Engineer: The target is a macro domain-containing protein: MNGVQFVFVFGSNLAGRHGKGAALYAKQHFGAEYGVGVGRTGNAYAIPTKDRELRTLSLEVVEEGIKAFIEYARERAREAPYEIFILTPIGCGLAGHAKANIAEIFKRLSLPENVLLSNTWVTD

The starting binder is a nanobody: QVQLQESGGGLVQAGGSLRLTCALSERTENPKFFGWFRQPPGKEREFVASLYPRTGTTHYTDSVKGRFTISRDNAENTLYLQMNSLKTEDTAVYYCAAVGLYGLGGIKIALYWGQGTQVTVSS

Predicted complex (target, then binder):
Amino acid sequence: MNGVQFVFVFGSNLAGRHGKGAALYAKQHFGAEYGVGVGRTGNAYAIPTKDRELRTLSLEVVEEGIKAFIEYARERAREAPYEIFILTPIGCGLAGHAKANIAEIFKRLSLPENVLLSNTWVTD
Amino acid sequence: QVQLQESGGGLVQAGGSLRLTCALSERTENPKFFGWFRQPPGKEREFVASLYPRTGTTHYTDSVKGRFTISRDNAENTLYLQMNSLKTEDTAVYYCAAVGLYGLGGIKIALYWGQGTQVTVSS
Repeated sequence: MNGVQFVFVFGSNLAGRHGKGAALYAKQHFGAEYGVGVGRTGNAYAIPTKDRELRTLSLEVVEEGIKAFIEYARERAREAPYEIFILTPIGCGLAGHAKANIAEIFKRLSLPENVLLSNTWVTD
Repeated sequence: QVQLQESGGGLVQAGGSLRLTCALSERTENPKFFGWFRQPPGKEREFVASLYPRTGTTHYTDSVKGRFTISRDNAENTLYLQMNSLKTEDTAVYYCAAVGLYGLGGIKIALYWGQGTQVTVSS
């Protein structure tokens, strides 16, 4: 371990194509892996927001992926307190969900301290 | 930009105490994470303690739990590490760190480090 470790949290499709937007950025810079559409690879964490055919997942399905991420981040806070998760507005770009709807899920579920939101999540 | 300056290091006998101070030069910026790290002689830098300013929650590496306390004085823009019951194994250069998010979309990460302060614990 050599200091603070950043983990990029992005919206994915279940096929793990990572071909556009935040998913491509995660693949290029944080170790997201082609073919892996859920969970951690390298210094990236994928939360699925689209299915394998690139159709938008329902808000309820996205919420289940968010819950899994939150449980993971809480465990990491205990095991590796130097890890910091950078959470992007998942589901709001190519997947088409309103930022307010996604933000409300995170507010209701109470993000752990080691998860930092970008300053574009809510009203600027 | 935030600049960090550590002070309070020095030579101390085992069992003694030191208080490290990290002064943050930036005006009103409110970083999202503070940490203390250390680099023992011939070893890689390692995590010591962290503080999340939003909630005040702290974490410690196992070897310092119960002996070290991280704290912050927001009014004076200062981070502290109180080190009690020091051991020779605590000998290291100690660094403070701060993290913030900025830029369009808030995805740019600003990680700031101090220059370090030497702590030497003699037996």

Where do they meet?

Analyst: All structures and binding effects here are computed, reflecting a prediction model's view of the interface rather than a measurement. Numbering is sequential along each chain, not an antibody scheme.

The site spans target strand residues F6, I84, I86 and L116 and nearby loops. The binder's CDR1 and CDR3 cover this hydrophobic surface and target V4. CDR2 meets target P81, E113 and N114, while framework aromatics lie against target G3, V4, P81 and Y82. We compare each mutant with the reference, the best design so far.

Engineer: What does L111D do in the binder's CDR3?

Analyst: It is predicted to stabilize the complex and becomes the reference. Leucine touches target V4 and F6, whereas aspartate here keeps only F6. Elsewhere, binder F37 gains target M1 and Y82, and binder R45 hydrogen-bonds to the target's N2 backbone. The benefit may come indirectly, through a better-seated framework.

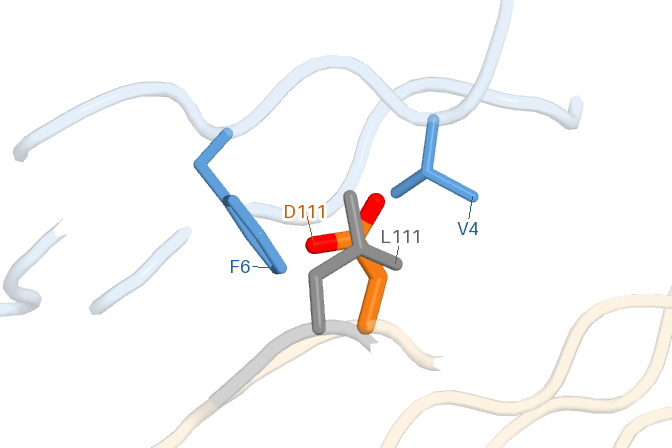
Binder L111D near target V4 and F6, with the old side chain gray, the new one orange and target residues blue. Only one of the repeated predictions is pictured each time, with dashes for its possible hydrogen bonds; only those that persist from model to model count as bonds in the text.

Engineer: And D111V at the same position?

Analyst: The modelled interaction gets much weaker, so D111 stays. Valine still touches target F6, but the framework loses its contacts with target M1 and its bond to N2. Hydrophobicity alone doesn't seem to be what this position needs.

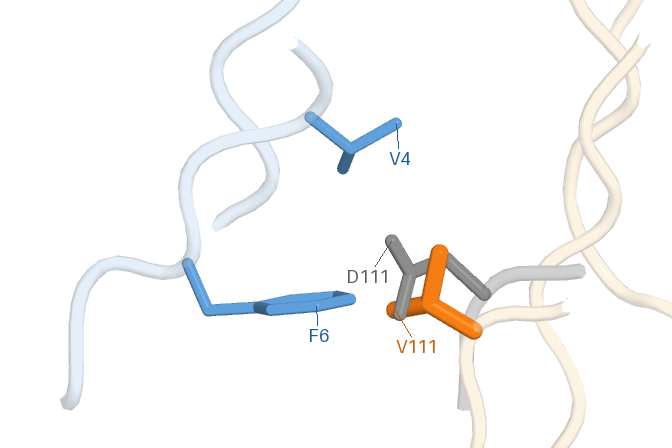
Binder D111V beside target V4 and F6.

Engineer: How about H59A in CDR2 with A110P in CDR3?

Analyst: That mutant is a far poorer predicted binder. A59 retains histidine's contact with target P81, while P110 loses alanine's light touch on target F6. The pose shifts, and binder Y52 loses its hydrogen bond to the P81 backbone. Proline may distort CDR3, but either mutation could be responsible.

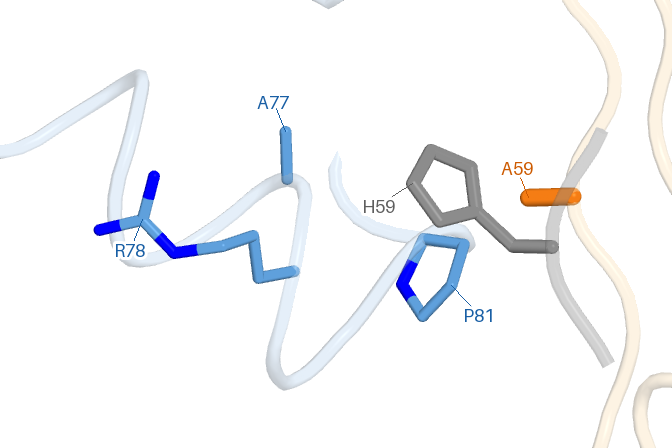
Binder H59A with target A77, R78 and P81.

Engineer: What about Y52F in CDR2 with K108T in CDR3?

Analyst: Predicted binding is about the same, and neither is kept. Without tyrosine's hydroxyl, F52 gives up the bond to target P81, but it stays against E113 and N114 and adds I84. That bond looks dispensable. Binder position 108 makes no lasting contact in either form.

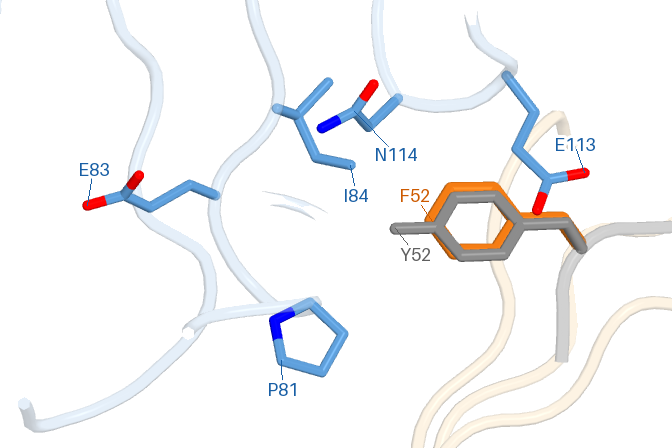
Binder Y52F among target P81, E83, I84, E113 and N114.

Engineer: And R54N in CDR2 together with K108Q?

Analyst: The predicted effect is neutral, so the reference stands. Arginine only grazes target L111, P112 and E113, and asparagine loses even that. Q108 newly brushes target N119. Such marginal contacts plausibly matter little.

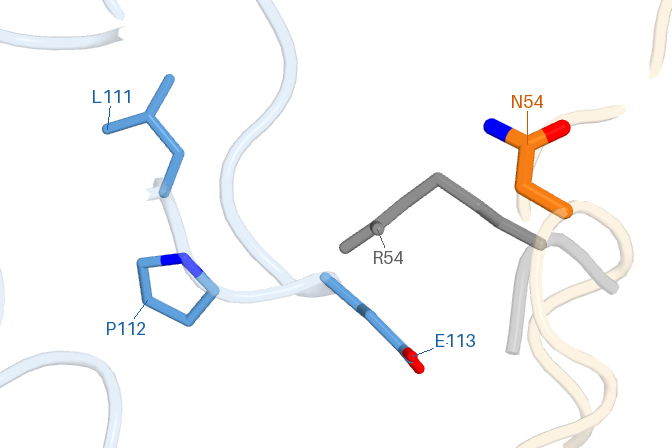
Binder R54N near target L111, P112 and E113.

Engineer: What happens with Y52L and R54K?

Analyst: By the model, this mutant is much less likely to bind. It has no reliable placement on the target, so its contacts can't be read. The reference rests Y52 against target E113 and N114, and leucine may substitute poorly for that flat ring, though R54K could also contribute.

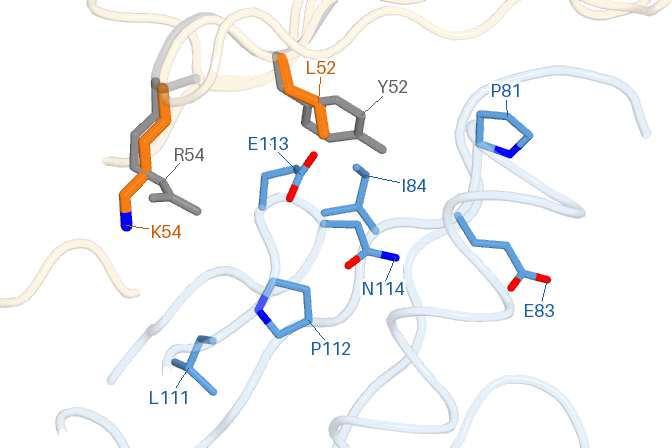
Binder Y52L and R54K overlaid on the reference pose, with target P81, I84 and L111 through N114.

Engineer: Suppose F33L in CDR1 is paired with Y52W?

Analyst: The pair is predicted to destabilize the complex greatly, and the pose is again too uncertain to interpret. In the reference, F33 covers target V4 and I84. Leucine might underfill that space, or tryptophan might crowd CDR2, and this mutant can't separate the two.

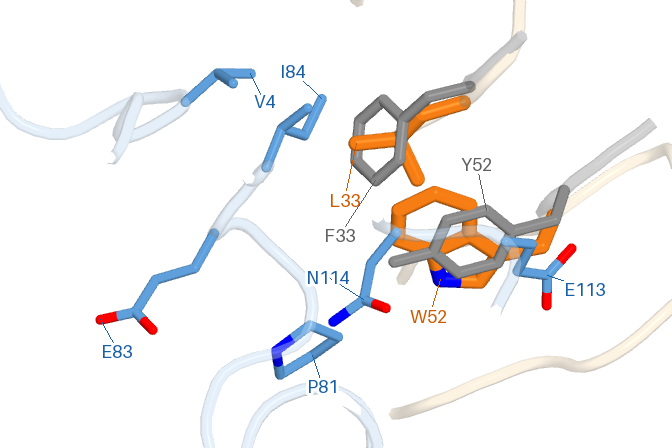
Binder F33L and Y52W with target V4, P81, I84, E113 and N114.

Engineer: What comes of K32F in CDR1 with Y52F?

Analyst: This is a better predicted binder, and both mutations enter the reference. K32 touches only target L116, while F32 spreads across I84, N114, V115 and L116. F52 keeps target E113 and N114 without the P81 bond, and binder H59 gains a hydrogen bond to E113. A ring covering hydrophobic strand residues is a plausible benefit, but K32F isn't tested alone.

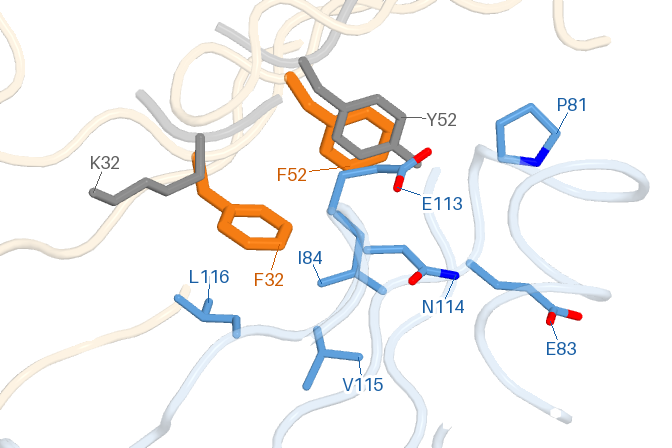
Binder K32F and Y52F with target P81, I84 and E113 through L116.

Engineer: What if F32K restores the lysine, alongside I107T in CDR3?

Analyst: The modelled interaction is essentially unchanged, and the reference keeps F32 and I107. Lysine retreats to target L116, while T107 grazes target N119 where isoleucine has no steady partner. Binder T55 gains a bond to target E113. Either something compensates, or the ring at position 32 matters less than its contacts suggest.

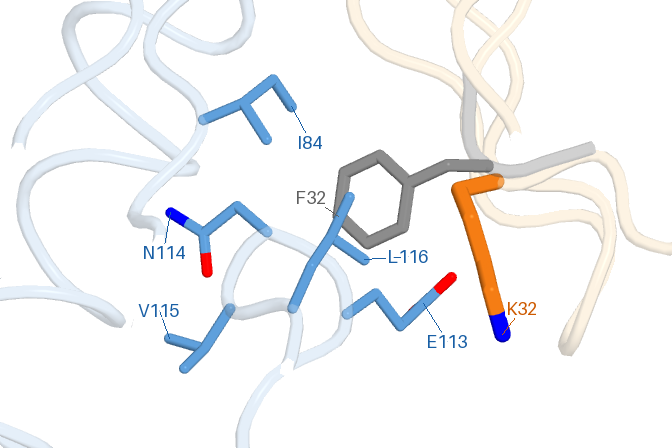
Binder F32K beside target I84 and E113 through L116.

Engineer: And I107L alone?

Analyst: It makes no appreciable difference to predicted binding and isn't kept. Neither isomer settles against the target, which probably explains why moving the side chain's branch does so little.

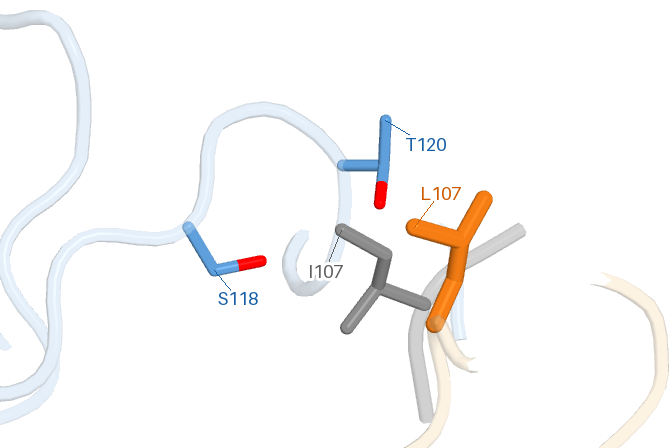
Binder I107L with target S118 and T120.

Engineer: How do T57N in CDR2 and L101R in CDR3 fare?

Analyst: The modelled interaction gets stronger, and this mutant becomes the reference. N57 keeps threonine's contact with target E113 and adds a hydrogen bond, its amide suiting the carboxylate. R101 trades leucine's packing against target L116 for a bond to the L117 backbone. Binder T55 also bonds to E113. Better polar pairing may explain the gain, though neither mutation can take sole credit.

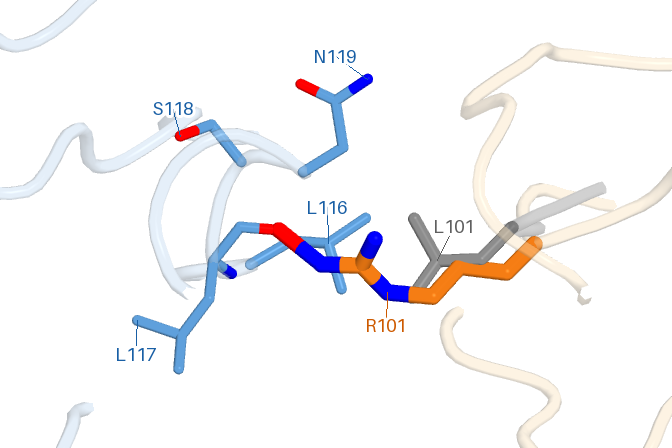
Binder L101R near target L116, L117, S118 and N119.

Engineer: What about F33G with R101K?

Analyst: The predicted effect is negative, so both are dropped. Glycine has no side chain to replace F33's contacts with target V4, Y82 and I84. K101 preserves the bond to target L117 and adds one to N119, making the missing ring the likelier cause, though unproven.

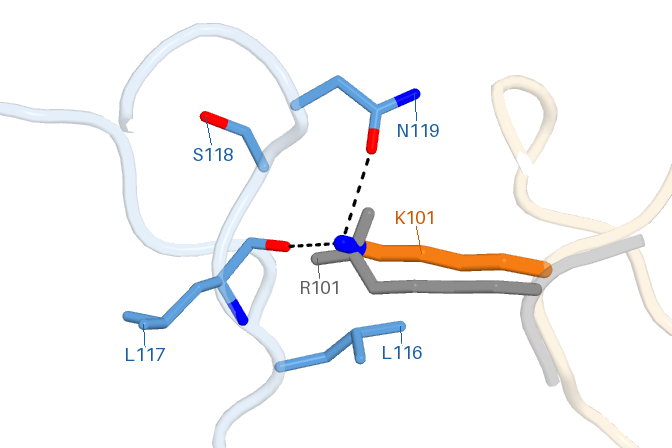
Binder R101K near target L116, L117, S118 and N119.

Engineer: What does R54S do?

Analyst: Predicted binding stays about level, and R54 remains. In this reference, arginine hydrogen-bonds to the backbone of target L111 and P112, whereas serine merely skims E113. Those bonds may add little, or new framework contacts with target M1 and N2 may offset their loss.

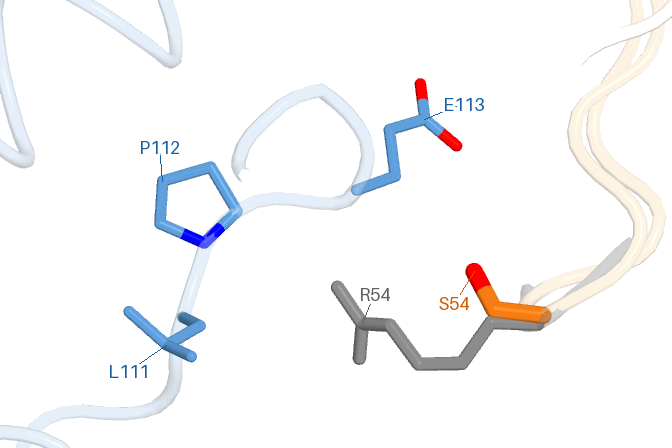
Binder R54S beside target L111, P112 and E113.

Engineer: And F33L combined with N57S?

Analyst: The modelled interaction gets far weaker. L33 holds target I84 but loses V4 and Y82. S57 still bonds to target E113 but no longer packs against it, and binder R54 loses its backbone bonds. Both side chains shrink, so poorer filling at either position could explain the drop.

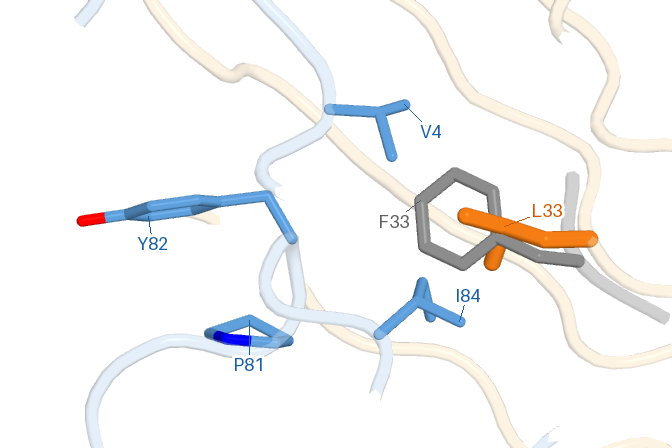
Binder F33L with target V4, P81, Y82 and I84.

Engineer: What about F32N with V99T in CDR3?

Analyst: They are predicted to destabilize the complex strongly. N32 keeps only target L116 from the ring's broad footprint. T99 retains target V4 and F6 but loses I84, and binder R101 loses its bond to target L117. Since lysine appears tolerable at position 32, a hydroxyl in hydrophobic surroundings at position 99 is a reasonable suspect, although asparagine may carry its own cost.

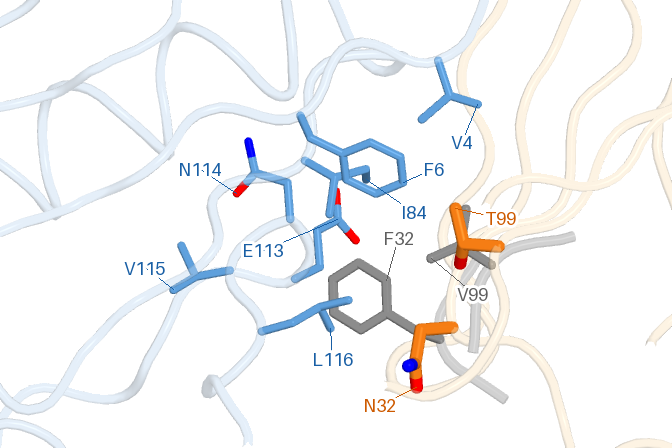
Binder F32N and V99T with target V4, F6, I84 and E113 through L116.

Engineer: How does A110G compare?

Analyst: By the model, it is about as likely to bind, and it isn't adopted. Alanine and glycine both just brush target F6. Binder R101 swaps its bond to target L117 for contact with L116, and the alanine methyl seems to contribute little.

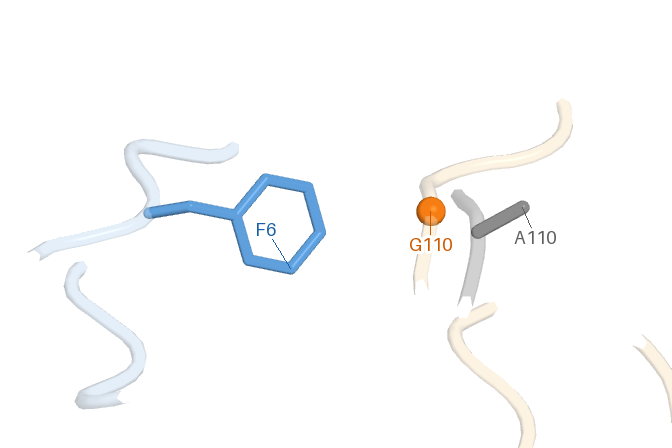
Binder A110G beside target F6.

Engineer: Which design is best overall?

Analyst: The one carrying K32F, Y52F, T57N, L101R and L111D. It is a far better predicted binder than the start, with a confidently modelled interface: QVQLQESGGGLVQAGGSLRLTCALSERTENPFFFGWFRQPPGKEREFVASLFPRTGNTHYTDSVKGRFTISRDNAENTLYLQMNSLKTEDTAVYYCAAVGRYGLGGIKIADYWGQGTQVTVSS

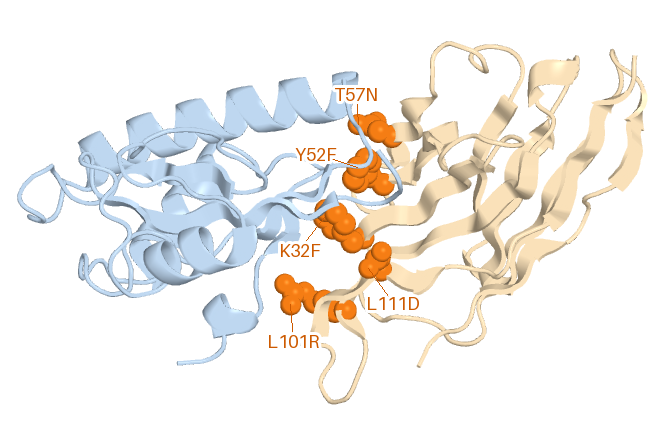
The whole final complex, with the target pale blue, the binder pale orange and side chains that differ from the start as orange spheres.

Engineer: So what does this target want from a binder?

Analyst: The predictions favor a hydrophobic center, with binder F33, V99 and I109 covering target V4, F6, Y82, I84 and I86. Binder F32 extends that cover, though it may not be essential. Framework F37, F47 and W113 rest against the target's N-terminal segment and P81 loop, and binder position 52 suits phenylalanine or tyrosine.

Around that center, they favor hydrogen-bond donors: binder T55, N57 and H59 toward target E113, and binder R101 toward the target's L117 backbone. At binder position 111, aspartate does better than leucine or valine. Binder positions 54, 107 and 108 tolerate several substitutions.

They disfavor valine at binder position 111, along with mutants that shrink F33, put leucine or tryptophan at 52, pair F32N with V99T, or pair H59A with A110P. Apart from the valine, those warnings come from double mutants, so each mutation's share remains uncertain.